The binder covers a helical stretch of the ribosome hibernation promoting factor from Gammaproteobacteria, along with neighbouring strand and loop residues. This surface carries several glutamates, a histidine and a small hydrophobic patch.

Target sequence: MEFQITGQNIKITEALRHTVEEKCSKFEQYFDHINGIHVILKVQKFNQIAEATAKVNGAELHASAQEDDMYAAIDAMVEKMARQLTKYKEKLKQH

Starting nanobody (VHH) sequence: QVQLVESGGGLVQAGDSLRLSCAASGRTSSIIYMAWFRQAPGKEREFVAAIFRISGSPYYADSVRGRFTISKDNAKNTVNLRMNSLKSEDTAIYYCAAATRPTGGGYPREDAYDYWGQGTQVTVSS

Predicted structure:
Amino acid sequence: MEFQITGQNIKITEALRHTVEEKCSKFEQYFDHINGIHVILKVQKFNQIAEATAKVNGAELHASAQEDDMYAAIDAMVEKMARQLTKYKEKLKQH
Amino acid sequence: QVQLVESGGGLVQAGDSLRLSCAASGRTSSIIYMAWFRQAPGKEREFVAAIFRISGSPYYADSVRGRFTISKDNAKNTVNLRMNSLKSEDTAIYYCAAATRPTGGGYPREDAYDYWGQGTQVTVSS
């Protein structure tokens, strides 16, 4: 798995990096084979935005969240990505 | 449930290198990060190094930075600690540990870790 964190108009502190690493570790609980994860943390006009792209076989899944606090934005983005991974996994399962 | 088994300990001379391995089994996808701790006789257990599972980002105690390298082998679900330029002060029982809960960068603390191996002895003679 490839894993990358990018900051736009924000310094990626050690605390932010650890938070992203810890929270994104849970994505593999929802989907078995993730080829890569890219997280973008950015500030635009006082908005705190967290975005993630998860590359899986057959798809790229995207989640984004905006909050007034970056840690809240990360949490919200992680929840959205978990739902997308679960939904895509169920889509691949046919009954 | 995660099980951890350490190997690779032994008796070496100061200045030598040694490689420790920790094999993880069970629900290994629940692991957020793994670490090595060590305990010398009469001392408290101390953090040595940690590695995050998805990023592979390594972290080291100051006393081992530049001498020790933590790495992972995804194909074998193992974490390795290569110890170079060993000193008598590195003599200890080395424990592998795994964390399955977010801690906000708590990897240097023992209480961040849910699972522990039984330990492997490293003895560095002068």

Numbering is sequential along each chain and follows no antibody scheme. All structures here are predicted, and every outcome is computed from their interfaces rather than measured.

The nanobody starts with all three binding loops, CDR1 to CDR3, against the helix. Each mutant is made from and compared with the baseline, the best design so far.

## Mutant 1

S29->R in CDR1, F52->I in CDR2 and P102->M in CDR3 together come out ahead in the prediction. Where serine only grazes the target, R29 forms a salt bridge with its D32. M102 lies against target E22, K23 and K26, reaching further than proline. The smaller I52 keeps target E21 and E22 but gives up H18.

Elsewhere, binder Y33 gains a hydrogen bond to target E22, while binder I32, R53 and G105 lose some contact. No single change can take the credit, and all three enter the baseline.

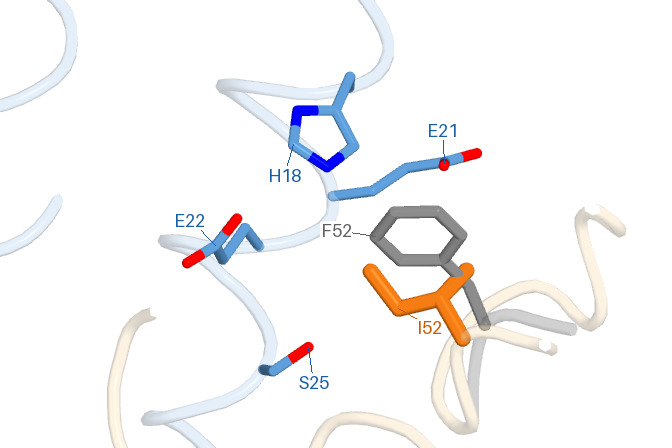
F52->I is shown with target H18, E21, E22 and S25, with the old side chain gray, the new one orange and the target residues blue. Only one of the repeated predictions is pictured each time, with dashes for its possible hydrogen bonds; the discussion ignores those that don't recur across predictions.

## Mutant 2

R29->S, I52->F and the CDR3 change T103->S bring a large predicted loss. The salt bridge to target D32 is removed, and the threonine that hydrogen-bonds to target E22 loses its methyl group. The mutant cannot be placed reliably, so its new contacts are unknown.

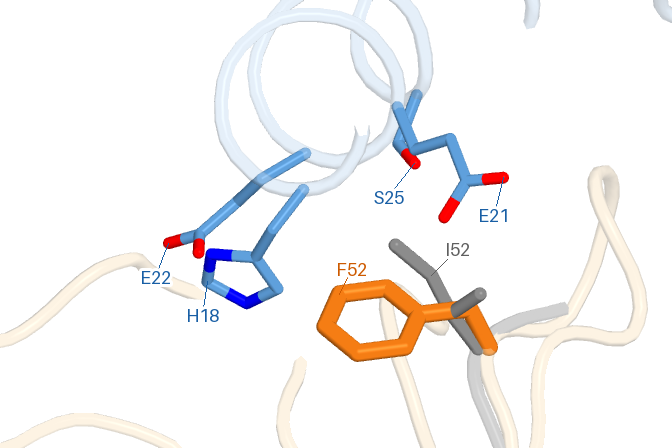
I52->F is laid onto the earlier design's pose beside target H18, E21, E22 and S25.

## Mutant 3

With Y33->W in CDR1 and I54->L in CDR2, the design ranks far worse. Baseline Y33 hydrogen-bonds to target H18 and E22, and I54 rests on target M1, F3, E21 and C24. Tryptophan lacks the hydroxyl and leucine branches differently. Either could spoil the fit, but no dependable structure emerges.

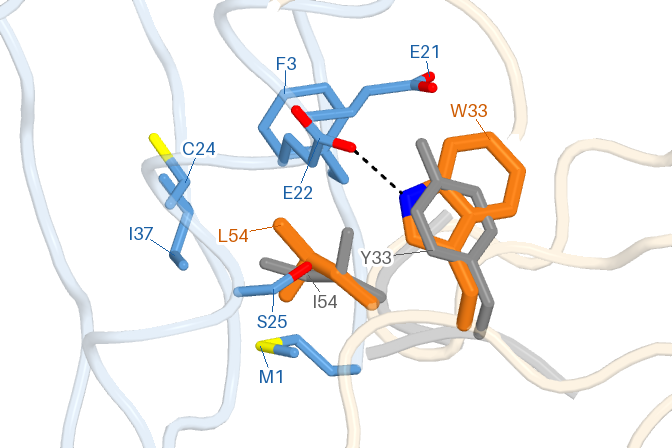
I54->L and Y33->W appear with target residues including M1, F3, E21 and E22.

## Mutant 4

R29->L with T103->P underperforms badly in silico. Leucine cannot pair with the charge of target D32, and proline lacks both the hydroxyl and the backbone NH that threonine can offer target E22. These are inferred costs, since the mutant's position is uncertain.

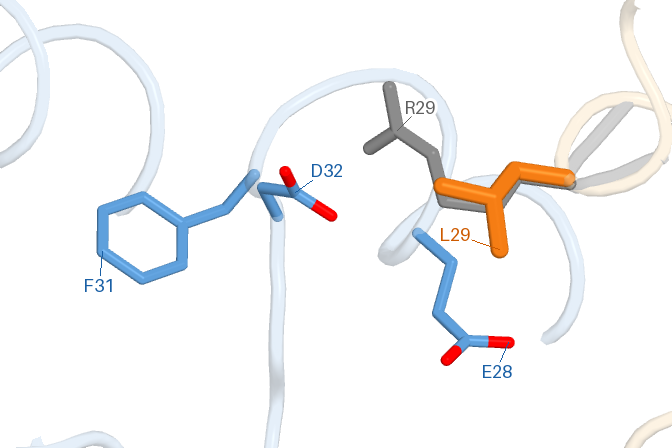
R29->L is overlaid on the earlier pose near target E28, F31 and D32.

## Mutant 5

The predicted effect of I54->V, S55->D and S57->A, all in CDR2, is strongly negative. Both baseline serines hydrogen-bond to target E21. No clear binding mode results, but alanine cannot make that bond, aspartate probably repels the glutamate, and valine offers less to the hydrophobic patch.

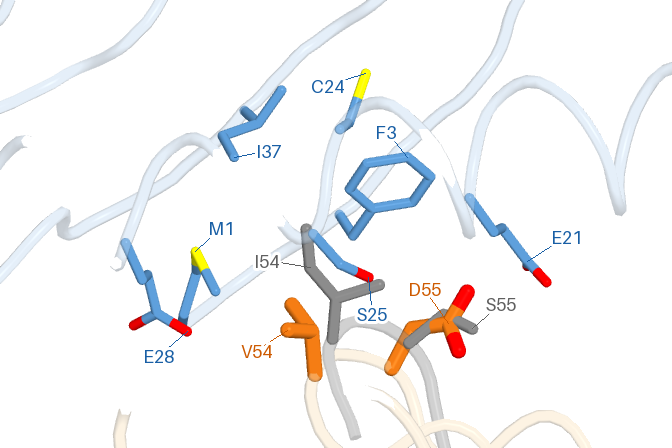
I54->V and S55->D are set on the earlier pose near target M1, F3, E21 and C24.

## Mutant 6

I32->Y in CDR1 and Y59->F in CDR2 come out far behind in the prediction. In the baseline, I32 sits against target S25 and Y59 against target H18. A ring at position 32 may crowd the helix, though there is no trustworthy placement to confirm it.

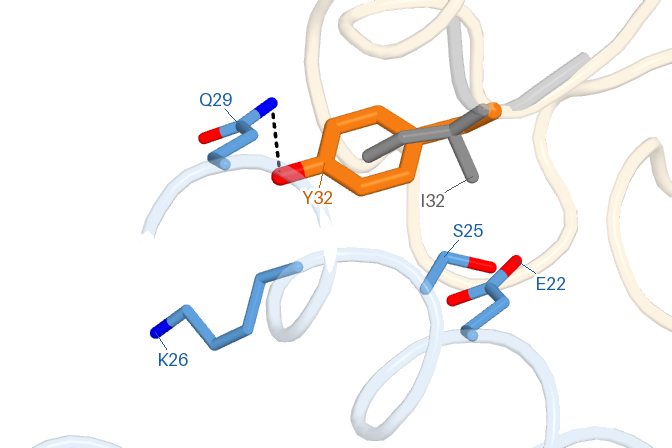
I32->Y is shown with target E22, S25, K26 and Q29.

## Mutant 7

The CDR3 pair G105->D and Y107->L ranks worse. Baseline G105 skims target H18 and E22, while Y107 leans on that histidine. The new contacts are unresolved, but an added acid near target E22 and the loss of an aromatic ring are both plausible costs.

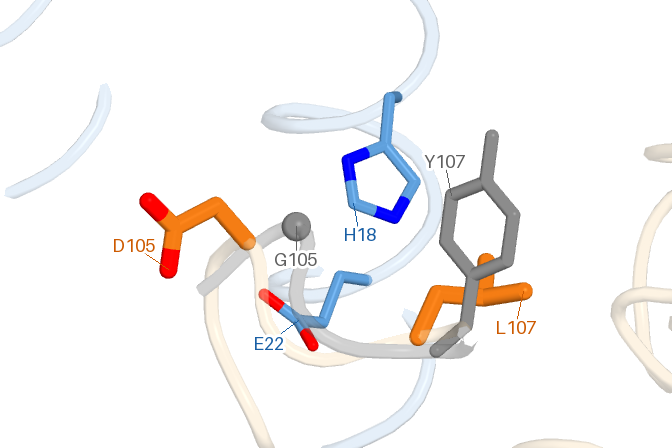
Y107->L and G105->D appear beside target H18 and E22.

## Mutant 8

S30->A in CDR1 leaves the ranking about level. Serine and alanine both merely brush target Q29, suggesting that the hydroxyl contributes little. The baseline stays as it is.

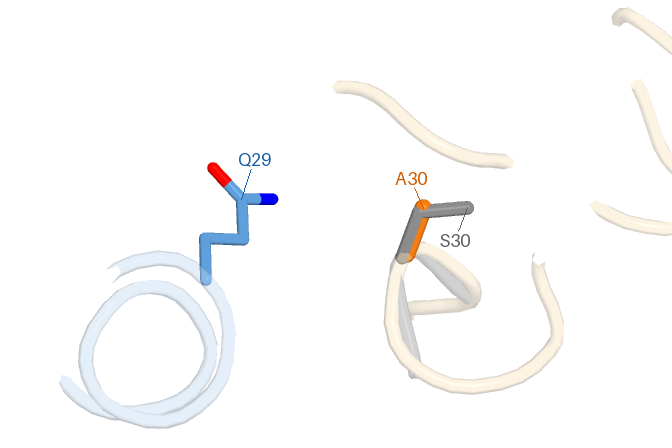
S30->A is shown beside target Q29.

## Mutant 9

Combining R29->L with S57->T gives a large predicted loss. Leucine removes the charge that meets target D32, whereas threonine keeps a hydroxyl for target E21 but adds bulk. The complex is too uncertain to separate these effects.

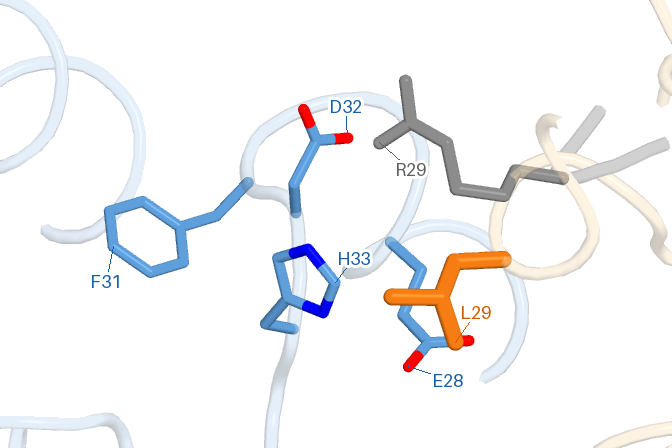
R29->L appears with target E28, F31, D32 and H33.

## Mutant 10

I52->A and Y59->N underperform by a wide margin in silico. Both shrink side chains that cover the helix, I52 at target E21 and E22 and Y59 at target H18. Lost packing is a plausible cause, although the mutant finds no reliable position.

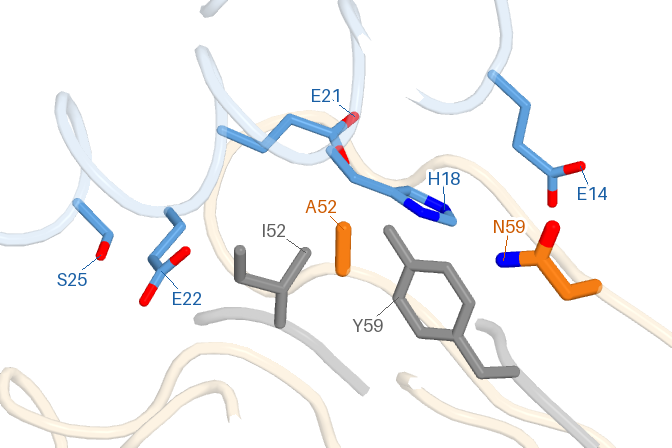
I52->A and Y59->N are drawn with target E14, H18, E21, E22 and S25.

## Mutant 11

A design carrying I54->K and S57->N ranks far worse. Lysine puts a charge where isoleucine meets the nonpolar M1 and F3 of the target, and asparagine may be too long to copy serine's bond to target E21. No credible pose is available to check either idea.

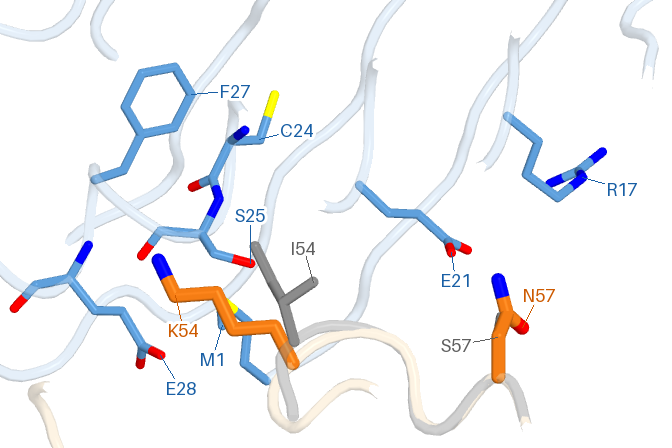
I54->K and S57->N are laid onto the earlier pose near target M1, R17, E21 and C24.

## Mutant 12

For R29->S, the CDR2 change R53->W and T103->S, the predicted effect is strongly negative. The arginines that pair with target D32 and E28 both disappear, and a partner of target E22 is altered. The placement is unreliable, possibly because the charges no longer complement this acidic edge.

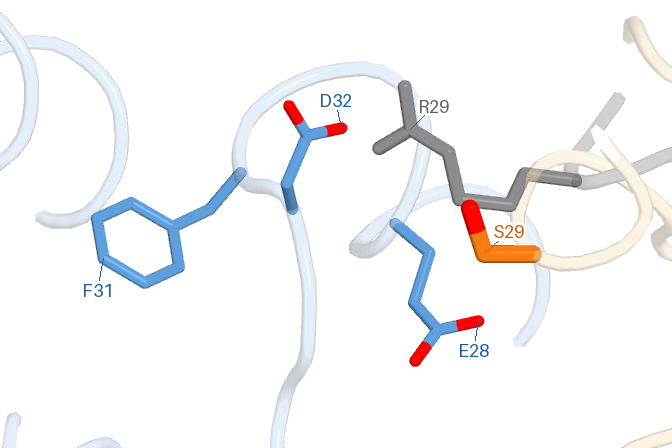
R29->S is shown with target E28, F31 and D32.

## Mutant 13

S30->A together with A112->E in CDR3 yields a predicted gain. A30 still only brushes target Q29, and position 112 has no stable target contact before or after. Binder R29 gains packing on target E28, I52 shifts from target E22 to H18, and the G106 backbone bonds to that histidine. Meanwhile, binder I54 leaves target E21 and binder Y59 leaves target H18.

Since S30->A alone is neutral, the gain appears to need E112, though direct contacts do not explain why. Both changes join the baseline.

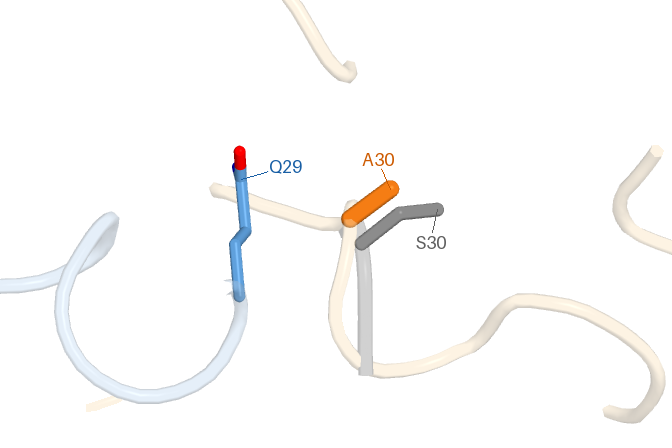
S30->A appears next to target Q29.

## Mutant 14

Y33->H and Y107->F fall far behind in the prediction. Binder Y33 hydrogen-bonds to and packs against target H18 and E22, whereas the shorter histidine hardly reaches E22. F107 keeps its contact with target H18. This points to position 33, although that change is not isolated and packing also shifts elsewhere.

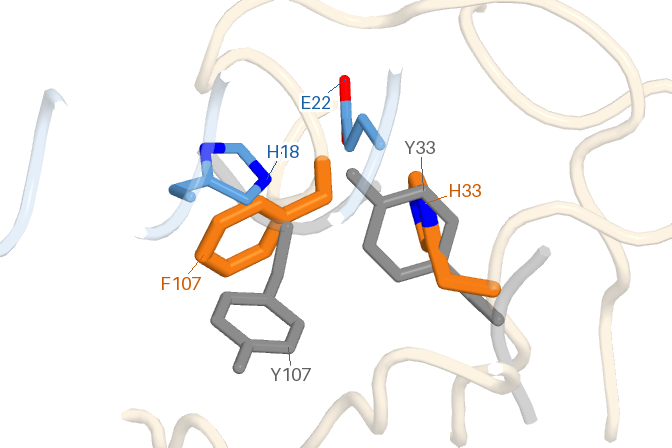
Y33->H and Y107->F are shown with target H18 and E22.

## Mutant 15

Y59->W makes essentially no difference in silico. In this baseline neither ring holds a steady contact with the target, and nearby packing is both gained and lost. The change is not kept.

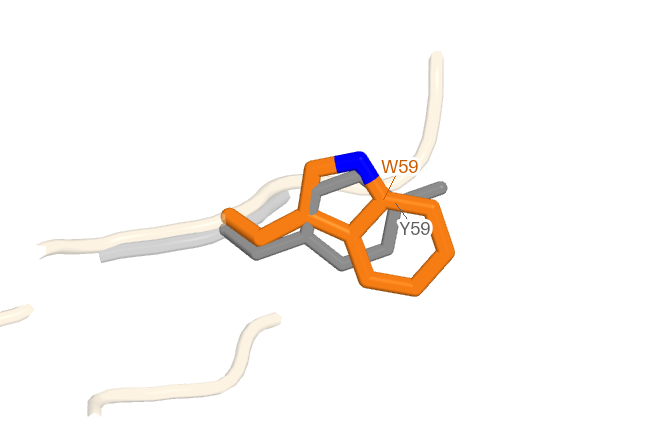
Y59->W is shown with no target residue close enough to draw.

## Mutant 16

Y33->R with S55->L ranks far worse. Leucine cannot replace serine's hydrogen bond to target E21. Arginine might complement target E22, but lacks the ring that tyrosine sets against target H18 and E22. The prediction settles on no firm arrangement.

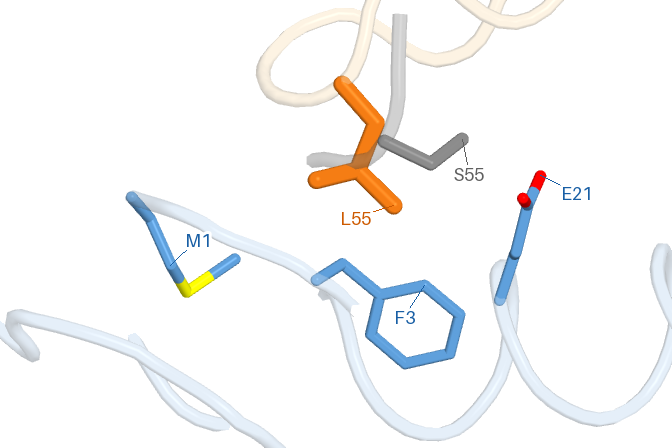
S55->L appears with target M1, F3 and E21.

## Mutant 17

A large predicted loss follows from I52->L and I54->T. L52 keeps target E21 but loses H18, and the smaller, more polar T54 keeps target M1 and S25 but loses F3. Binder R29 and I32 also shed packing, so even modest changes in CDR2 seem to loosen the wider fit.

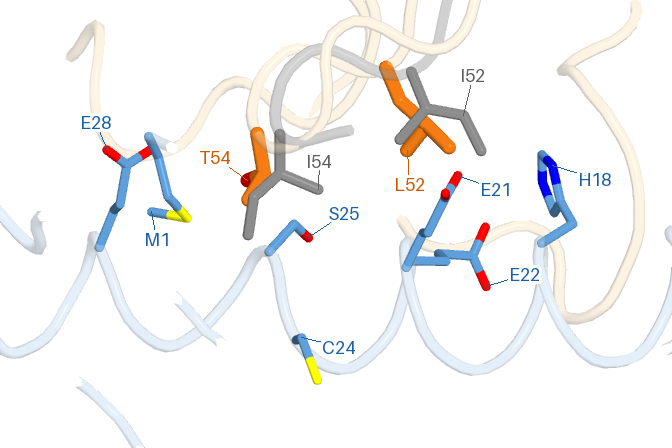
I54->T and I52->L are drawn with target residues including M1, H18, E21 and S25.

## Mutant 18

G106->T in CDR3 outperforms the baseline in silico. Glycine's backbone hydrogen bond to target H18 gives way to a glancing contact, while the backbone of binder G105 gains a bond to target E22. Threonine is less flexible and may favor a loop shape suited to that glutamate. The change is carried forward.

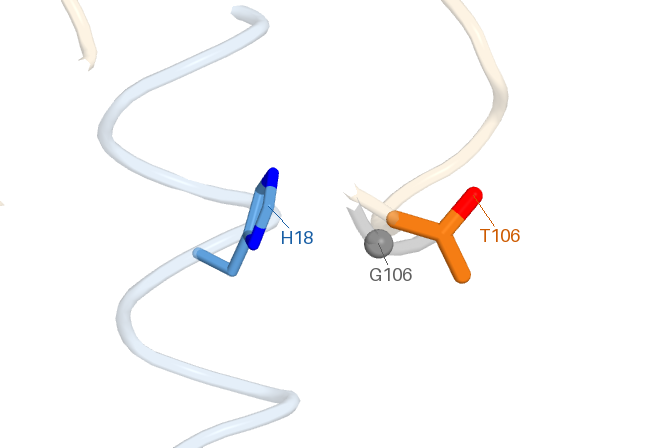
G106->T is shown beside target H18.

## Mutant 19

R53->W, S57->T and G105->P come out far behind in the prediction. Tryptophan loses the salt bridge to target E28, and proline, which has no backbone NH, loses the bond to target E22. T57 still bonds to target E21, making the other two changes likelier causes. New hydrogen bonds from binder Y59 and G104 to target H18 do not compensate.

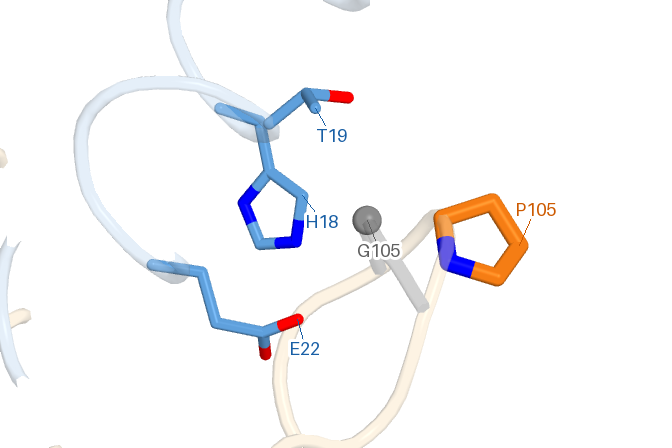
G105->P appears with target H18, T19 and E22.

## The final design and the target's preferences

Mutant 18 is the best design overall and ranks far better than the start in the prediction. It carries S29->R, S30->A, F52->I, P102->M, G106->T and A112->E, and its interface is modelled with confidence.

Final sequence: QVQLVESGGGLVQAGDSLRLSCAASGRTRAIIYMAWFRQAPGKEREFVAAIIRISGSPYYADSVRGRFTISKDNAKNTVNLRMNSLKSEDTAIYYCAAATRMTGGTYPREDEYDYWGQGTQVTVSS

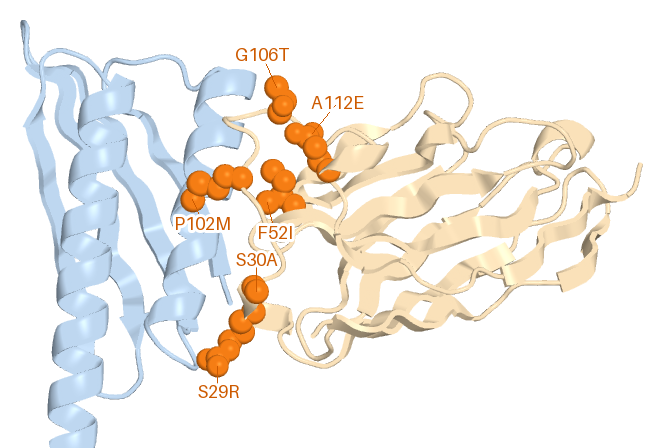
The whole final complex shows the target in pale blue, the binder in pale orange and the side chains that differ from the start as orange spheres.

The predictions favor a binder that meets the target's acids with positive charges and hydrogen-bond donors. Arginines at binder positions 29 and 53 pair with target D32 and E28, and small hydroxyl side chains at 55 and 57 serve target E21. Target E22 is held by binder Y33, T103 and the backbone of residues 103 to 105, with threonine preferred to glycine at 106.

Packing completes the modelled interface. Binder I54 covers target M1 and F3, binder I32 and M102 lie along the helix, and binder I52 joins the rings of Y33 and Y107 around target H18. Binder positions 30 and 59 tolerate alanine and tryptophan, respectively.

The predictions disfavor removing either arginine, replacing Y33, reshaping the isoleucines, putting proline at 103 or 105, and adding acids beside target E21 or E22. Each of these losses comes from a mutant with several changes, so the cost at any one position remains an inference.